# Designing a minibinder for the FdxN element excision controlling factor protein

The target is the FdxN element excision controlling factor protein from Bacteroidota.

Target sequence: MSEKRERYRQILLDLLQQWAAYTPVNLSEAEGQIIADLQRDHFQLVRLGWQGDAFVHNTVFHFDIKEDGKIWIQANWTDTDIAADLVSRGVEKNDIVLGFQPPRYRPYTGYATA

Starting binder sequence: SIPSDEQTEAIVRKMMKGKTREEKEESLEVFYDILQALEEIGDPKYDDIKKVLETIVKTLLKLLAPQGDSDNV

This is the structural model for those sequences.
Amino acid sequence: MSEKRERYRQILLDLLQQWAAYTPVNLSEAEGQIIADLQRDHFQLVRLGWQGDAFVHNTVFHFDIKEDGKIWIQANWTDTDIAADLVSRGVEKNDIVLGFQPPRYRPYTGYATA
Amino acid sequence: SIPSDEQTEAIVRKMMKGKTREEKEESLEVFYDILQALEEIGDPKYDDIKKVLETIVKTLLKLLAPQGDSDNV
């Protein structure tokens, strides 16, 4: 376990905790739930619960830390540039892959391609 | 003279304001395809426009990176 990998885990958990505490205007009764597999480094935030008569169950974020130590952003269903947020928290741009982007576009993102 | 990366980004953000995600994706495909065509030509006289196109593509990818809006999270 590298020191950088442990730092990245903590950054992801802190980010997810911050977002789990946020209450969206139209989802005030739905909870944010962090689901993390720390042995495989899969991290999700899910929004779930009853909002009035509607059952909400949505992925908000999905991050992986891969074997090479890079963070893959697999889903971002917010309106925030979460890759830029990770950089501001100390993640190197070359350690971020926008996994939801087709590989042909990744060279133009300013982040790593794989 | 060519616009700076900052000027190009501002123009793209202004042009995309109010557009749907599908419209932004269509724009991205167009600019990406033009960029690939100029890469294939390989003539240095297009280097300045290729740089502008790269910034356009990068800006559209930034705009498309968030998949939702504040009402959905």
């Amino acid at each position: 376990m590298s020191e950088k990998r442990e730092r990245y885990r903590q950054i992801l958990l802190d980010l997810l905790q911050q977002w789990a505490a946020y209450t969206p205007v139209n989802l005030s009764e739905a909870e944010g739930q962090i689901i993390a597999d720390l042995q495989r480094d899969h991290f999700q935030l899910v929004r779930l619960g009853w909002q009035g008569d509607a059952f909400v169950h949505n992925t908000v974020f999905h991050f992986d830390i891969k074997e090479d130590g890079k963070i893959w952003i697999q889903a971002n269903w917010t309106d925030t540039d979460i890759a830029a947020d990770l950089v501001s928290r100390g993640v190197e741009k070359n350690d971020i892959v926008l996994g939801f982007q087709p590989p042909r576009y990744r060279p133009y993102t300013g982040y790593a391609t794989a | 003279s060519i616009p700076s990366d900052e000027q190009t980004e501002a123009i793209v953000r202004k042009m995309m304001k109010g557009k749907t995600r599908e419209e932004k994706e269509e724009s991205l495909e167009v600019f990406y395809d033009i960029l690939q065509a100029l890469e294939e030509i390989g003539d240095p006289k297009y280097d300045d426009i290729k740089k502008v196109l790269e910034t356009i593509v990068k800006t559209l990818l930034k705009l498309l990176a968030p998949q939702g809006d504040s009402d959905n999270v």

All structures and outcomes here are computer predictions, and none has been checked in the lab.

## L28W and Y32M

With L28W and Y32M in the binder's second helix, predicted affinity falls sharply. Originally, L28 rests against target Y105, and the Y32 ring lies against target R104, Y105 and Y108. The variant cannot be placed reliably, so its contacts are unknown. Added bulk at 28 or the missing ring at 32 could be responsible. The starting sequence remains the working design.

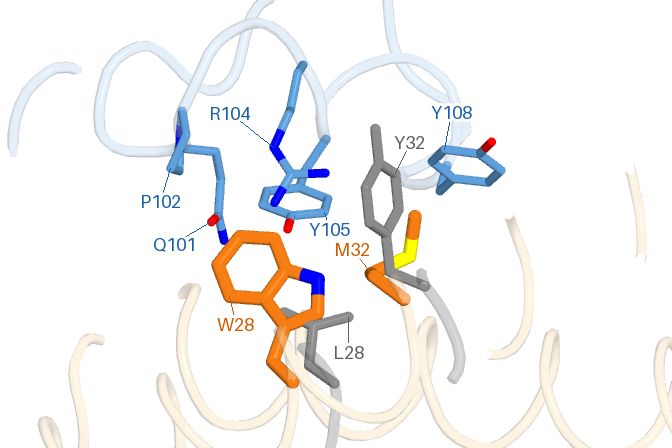
Y32M and L28W near target R104, Y105 and Y108, with old side chains in gray, new ones in orange and target residues in blue. The close-ups each come from a single predicted structure, whose polar contacts are dashed; the text follows the consensus of the predictions, so the two can differ.

## D71E and V73A

Changing the binder's tail with D71E and V73A leaves computed binding about level. E71 keeps the backbone hydrogen bond to target N26, an interaction that needs no particular side chain. The smaller A73 still touches target T78 but loses valine's contact with V60 and its backbone bond to R47. Neither change is kept.

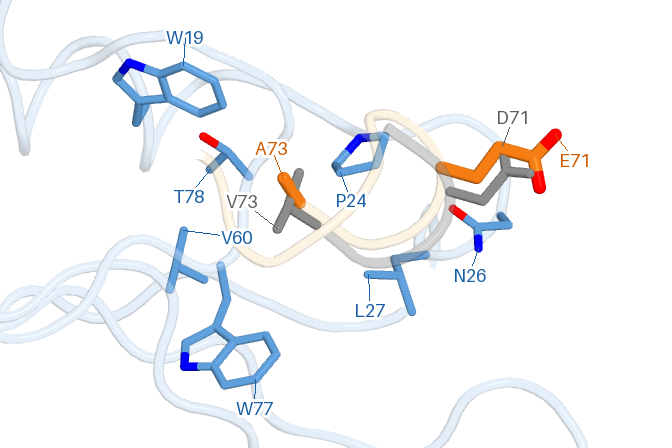
V73A and D71E beside target N26, V60 and T78.

## Y32L and N72D

The design carrying Y32L and N72D underperforms badly in silico and is set aside. No dependable binding position emerges. The tail's N72 only grazes target N26 and L27, so suspicion falls on position 32: leucine is hydrophobic, but lacks tyrosine's flat face for packing against the target's aromatic rings.

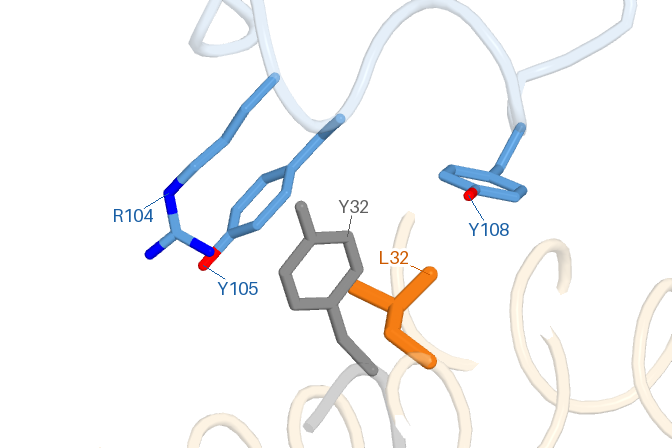
Y32L next to target R104, Y105 and Y108.

## E54W and P66L

Computed binding goes down steeply with E54W and P66L, which are discarded. E54, in the binder's third helix, lies against target Y108, while P66 in the tail meets target D79 and T80. Tryptophan might crowd Y108, and replacing proline might loosen the tail, but the modelled complex is too uncertain to tell.

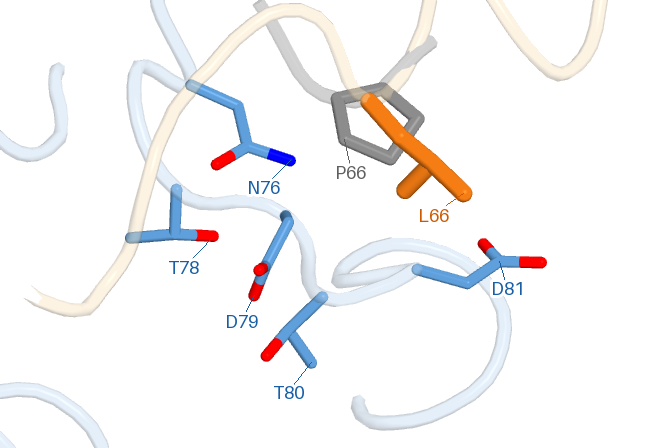
P66L near target T78, D79 and T80.

## L28K, Y32M and Q36I

Together, L28K, Y32M and Q36I are expected to make a much weaker binder, and the working design stands. The variant has no trustworthy placement. Its second helix trades the leucine beside target Y105 for a charged side chain, loses the ring at 32, and gives up the glutamine that hydrogen bonds to target Y108. Any of these could be costly.

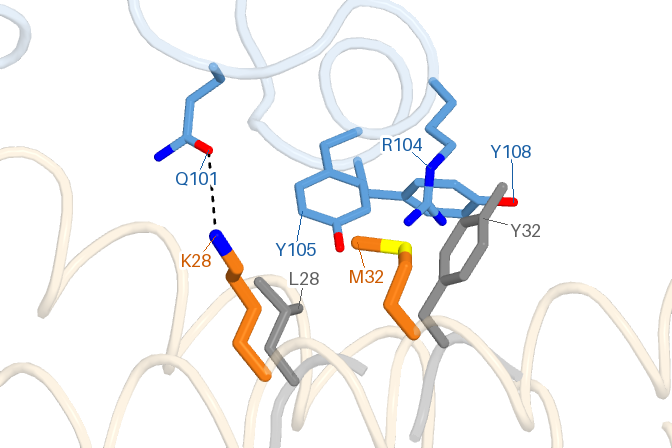
Y32M and L28K beside target R104, Y105 and Y108.

## E29D and Y32R

Predicted affinity decreases greatly with E29D and Y32R, so both are dropped. Binder E29 hardly reaches target Y105, making Y32 the likelier loss. Arginine can stack on aromatic rings, but here it could bring positive charge close to target R104. That remains an inference, since the model finds no convincing arrangement.

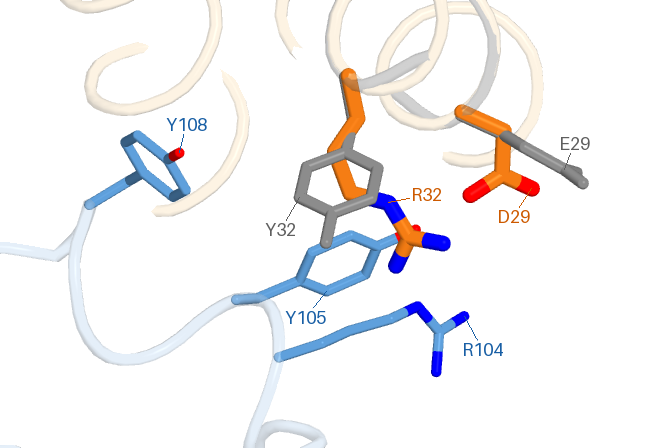
Y32R and E29D, overlaid on the earlier design's pose, near target R104, Y105 and Y108.

## Q67E and S70T

The tail changes Q67E and S70T make little difference to predicted affinity and are not adopted. Binder Q67 hydrogen bonds with the backbone of target N76 and T78 and lies against N76 and W77; E67 retains only the W77 contact.

Gains elsewhere may compensate. T70 reaches target W19 and Y22 while still bonding to D79, binder G68 and D69 pair with the backbone of target W77, and binder E29 forms a salt bridge with target R104.

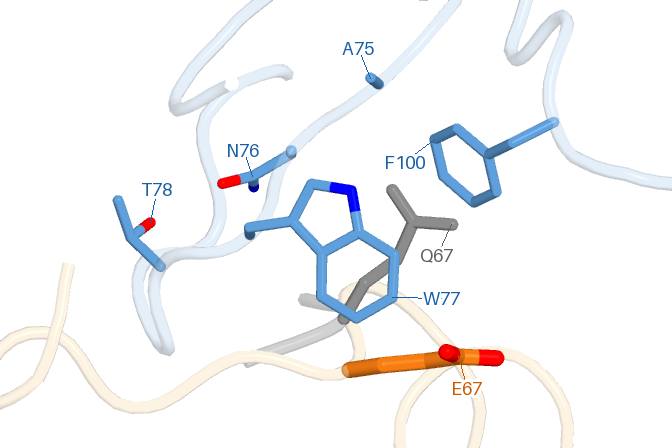
Q67E alongside target N76, W77 and T78.

## L28S and E54D

With L28S and E54D, the binder underperforms in silico, and neither change carries forward. Both shorten side chains that touch the target's tyrosines: L28 at Y105 and E54 at Y108. Less nonpolar surface against those rings is a plausible cause, though the variant's position is too doubtful to confirm it.

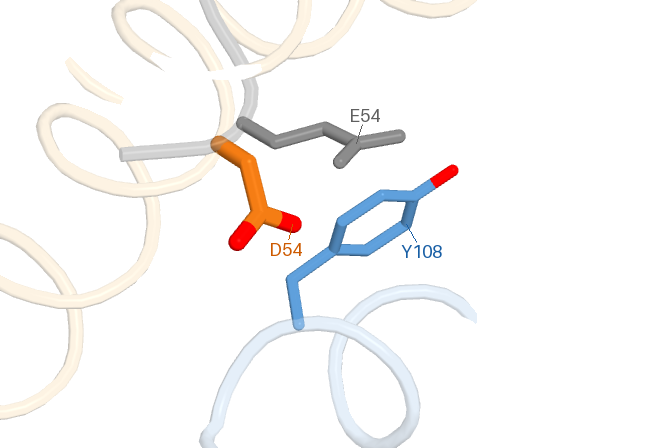
E54D next to target Y108.

## Y32R and N72Y

Pairing Y32R with N72Y sends computed binding far down, leaving the working design in place. Again the binder has no well-defined placement. Whatever a tyrosine in the tail might offer, it does not appear to replace the one that sits against target R104, Y105 and Y108.

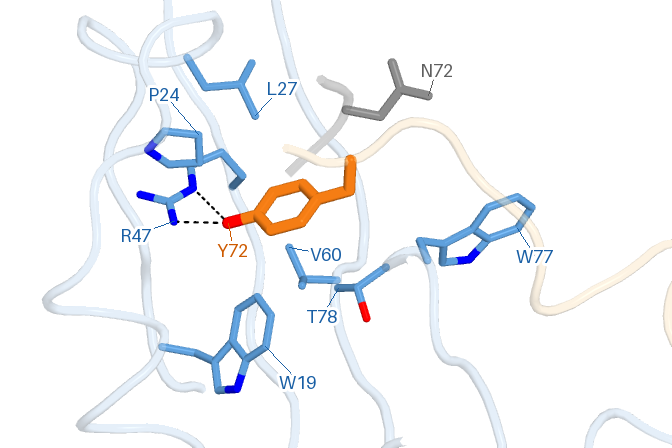
N72Y among target W19, P24, L27 and W77.

## Y32F, E54P and L61I

Predicted affinity falls with Y32F, E54P and L61I, and the set is passed over. The complex is still well defined, however. F32 keeps tyrosine's contacts with target R104, Y105 and Y108, suggesting that the ring matters more than the hydroxyl for holding this arrangement. I61 likewise keeps leucine's contacts with target Y105, Y108 and T109.

P54 scarcely reaches target Y108, and proline may also strain the helix. In the tail, N72 gains a hydrogen bond to target N26, while S70 loses its bond to target D79.

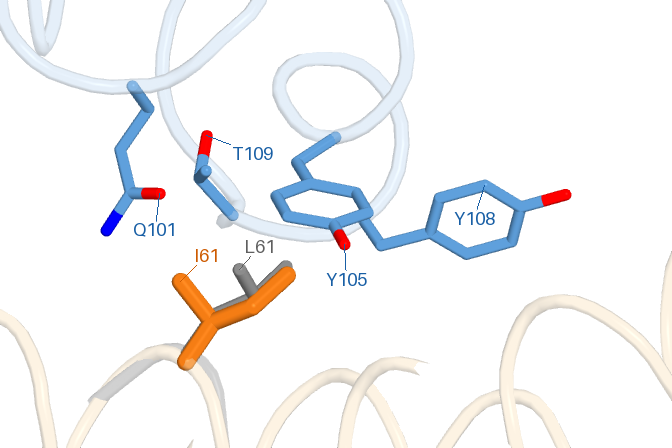
L61I beside target Y105, Y108 and T109.

## Y32R, K58D and A65S

A design with Y32R, K58D and A65S is expected to be a far weaker binder and goes no further. It removes the ring at 32, reverses a charge at the fringe of target Y108 and T109, and adds a hydroxyl where A65 meets target F100. No reliable complex results, as with the earlier arginines at 32.

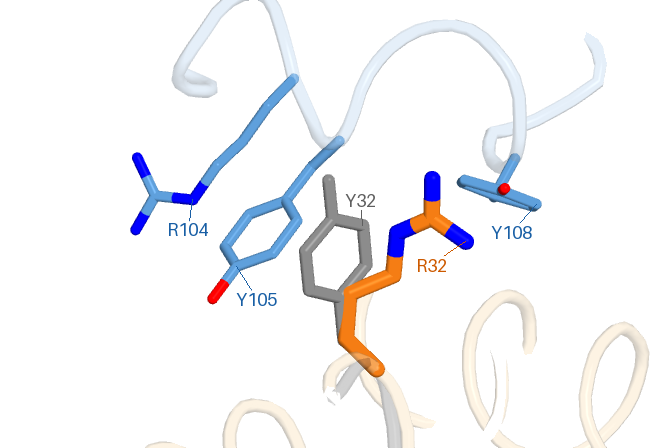
Y32R, superimposed on the earlier design's pose, with target R104, Y105 and Y108.

## E29D, G68E and N72A

Computed binding goes down with E29D, G68E and N72A, which are left behind. D29 gains a hydrogen bond to target Y105, and E68 keeps glycine's backbone pairing with target T78 while adding side-chain contact.

The rest of the tail loosens: A72 has no lasting contact, S70 loses its bond to target D79, and V73 leaves T78. Glycine's flexibility may help the tail settle, though this design does not test that alone.

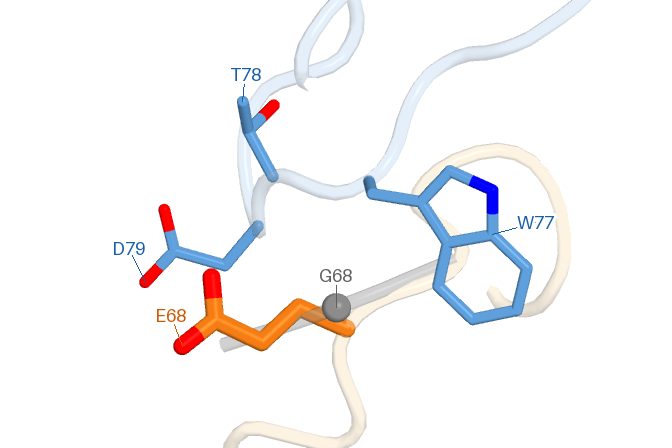
G68E along target W77, T78 and D79.

## V57W, L64Y and A65N

The combination V57W, L64Y and A65N heavily underperforms in silico and is rejected. All three enlarge the binder's side chains. V57 already sits against target Y108 and A65 against target F100, while L64 has no consistent contact. Crowding is one possibility, but there is no dependable structure to check it against.

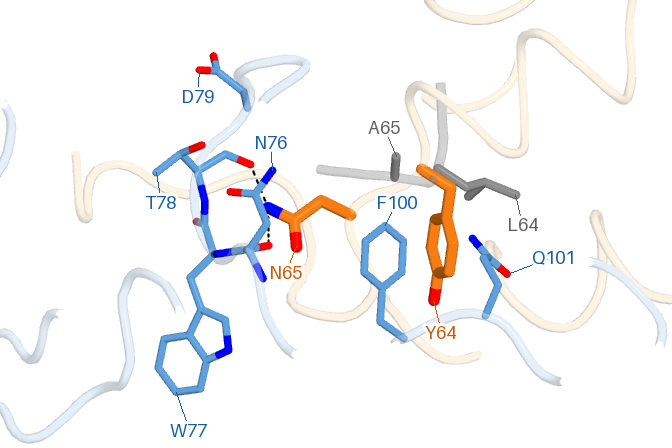
A65N and L64Y near target N76, F100 and Q101.

## P66F and D71N

With P66F and D71N, predicted affinity rises sharply, and this becomes the working design. Where proline touched target D79 and T80, phenylalanine also covers T78. Its broad ring plausibly buries more of this loop, whose threonines offer nonpolar surface. N71 loses the backbone bond to target N26 and only brushes L27, which points toward F66 as the main contributor without proving it.

Other contacts shift too. Binder K58 settles against target Y108, the L64 backbone bonds to target Q101, and the S70 side chain bonds to target D79. Binder A65 leaves target F100, and Q67 loses its backbone pairing with target T78.

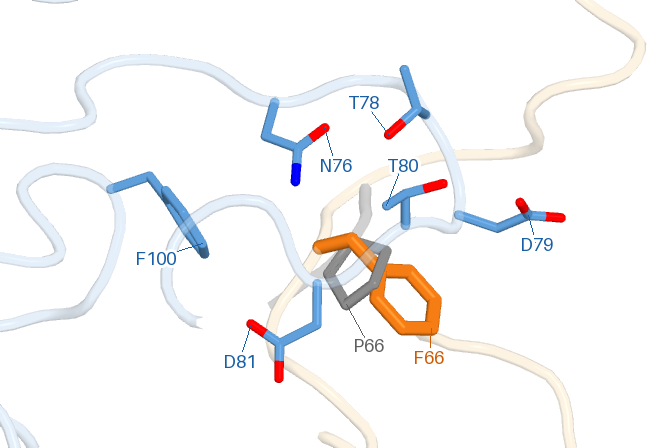
P66F beside target T78, D79 and T80.

## I41E and A65S

Adding I41E and A65S leaves predicted affinity essentially unchanged, so neither is retained. Position 41, in the second helix, stays clear of the target with either side chain. A65, which now rests on target D81, becomes a serine that only skims N76, T80, D81 and F100. A small polar residue seems tolerable here.

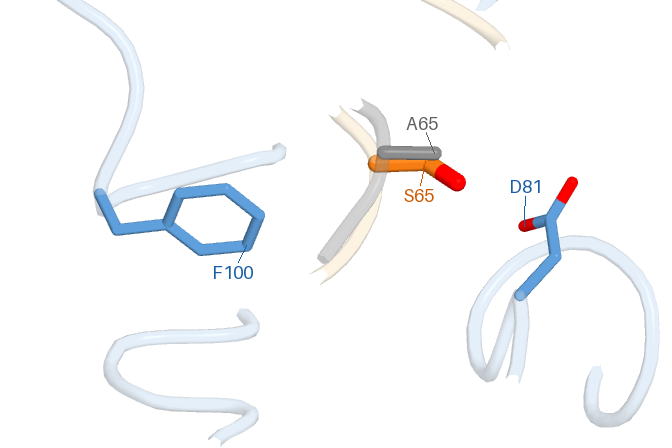
A65S near target D81 and F100.

## L28V and F66E

Predicted affinity decreases dramatically with L28V and F66E, and the working design keeps L28 and F66. V28 still touches target Y105. E66, however, loses the ring's packing on target T78, D79 and T80 and puts negative charge near D81, so lost packing and repulsion are both likely costs.

Binder A65 gains contacts with target N76 and F100, but K58 leaves target Y108, and L64 and Q67 lose hydrogen bonds to target Q101 and N76, respectively.

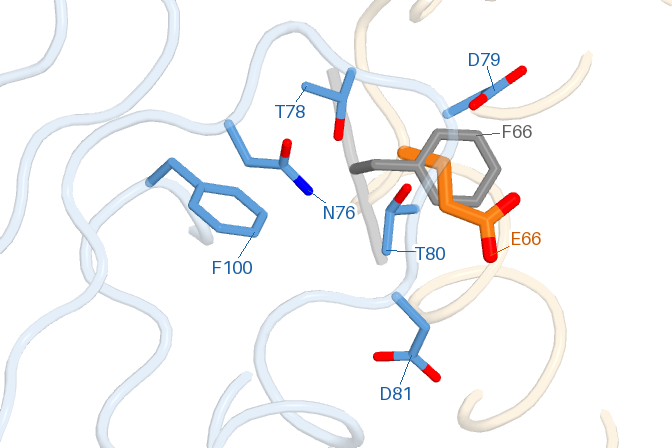
F66E near target T78, D79, T80 and D81.

## E25R, E54V and N71A

The design with E25R, E54V and N71A outperforms the working design in silico and replaces it. Position 25, in the second helix, makes no stable target contact before or after. V54 keeps the contact with target Y108, offering a nonpolar side chain that may suit the ring better than glutamate.

In the tail, A71 bonds to target D79 through its backbone, where N71 only grazed L27. Binder S70 trades its side-chain bond to D79 for backbone pairing, and N72 bonds to the backbone of target V25. The gain cannot be assigned to one change.

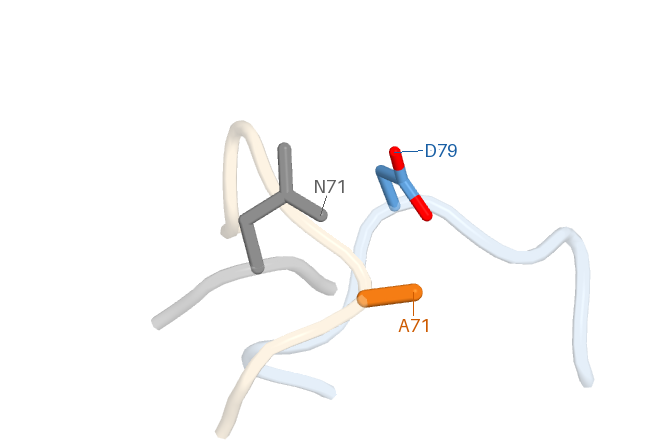
N71A beside target D79, with the old binder overlaid on the new pose.

## L61I, F66K and S70F

Computed binding drops steeply with L61I, F66K and S70F, and none is kept. I61 retains the contacts with target Y105 and Y108 and adds T109. K66 touches target T78 and forms a salt bridge with D79, but loses T80. F70 lies against target W77 and gives up serine's backbone pairing with D79.

Binder A65, G68 and N72 also lose their respective contacts with target D81, T78 and V25. A favorable charge pair apparently cannot offset this broader loss of fit.

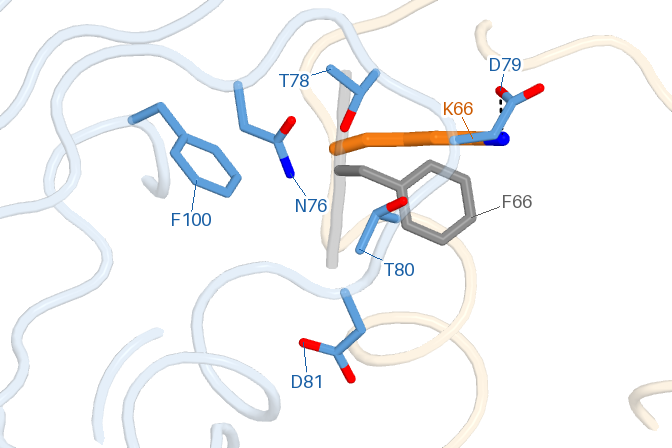
F66K next to target T78, D79 and T80.

## The final design

The best design carries E25R, E54V, P66F and D71A, the last by way of asparagine. It is expected to be a much stronger binder than the start, and its interface is modelled with confidence.

Final binder sequence: SIPSDEQTEAIVRKMMKGKTREEKRESLEVFYDILQALEEIGDPKYDDIKKVLVTIVKTLLKLLAFQGDSANV

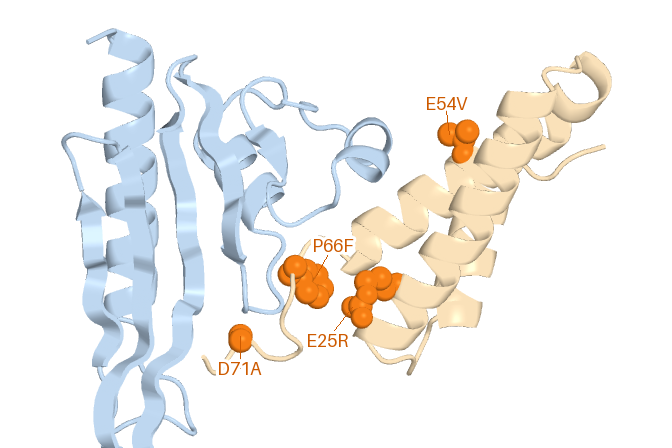
The final complex, with the target in pale blue, the binder in pale orange and side chains that differ from the start as orange spheres.

## What this target wants from a binder

The predictions favor nonpolar packing around the target helix bearing R104, Y105 and Y108. Binder L28, Y32, L35, V54, V57, K58 and L61 supply it. Position 32 appears to need an aromatic ring: every design with methionine, leucine or arginine there fares far worse, although each carries other changes. Medium-sized aliphatic residues suit 28, 54, 57 and 61, while designs with tryptophan at 28, 54 or 57 do poorly.

Along target N76 to D81, the predictions favor a tail with phenylalanine at 66 and small residues at 65, 68, 70 and 71. Q67, G68, S70 and A71 hold this stretch through backbone hydrogen bonds, while N72 reaches target Y22, P24 and V25, and V73 meets target R47, V60 and T78. The models argue against either charge at 66, especially an acid near target D81, and against bulky replacements that disturb the tail's backbone pairing.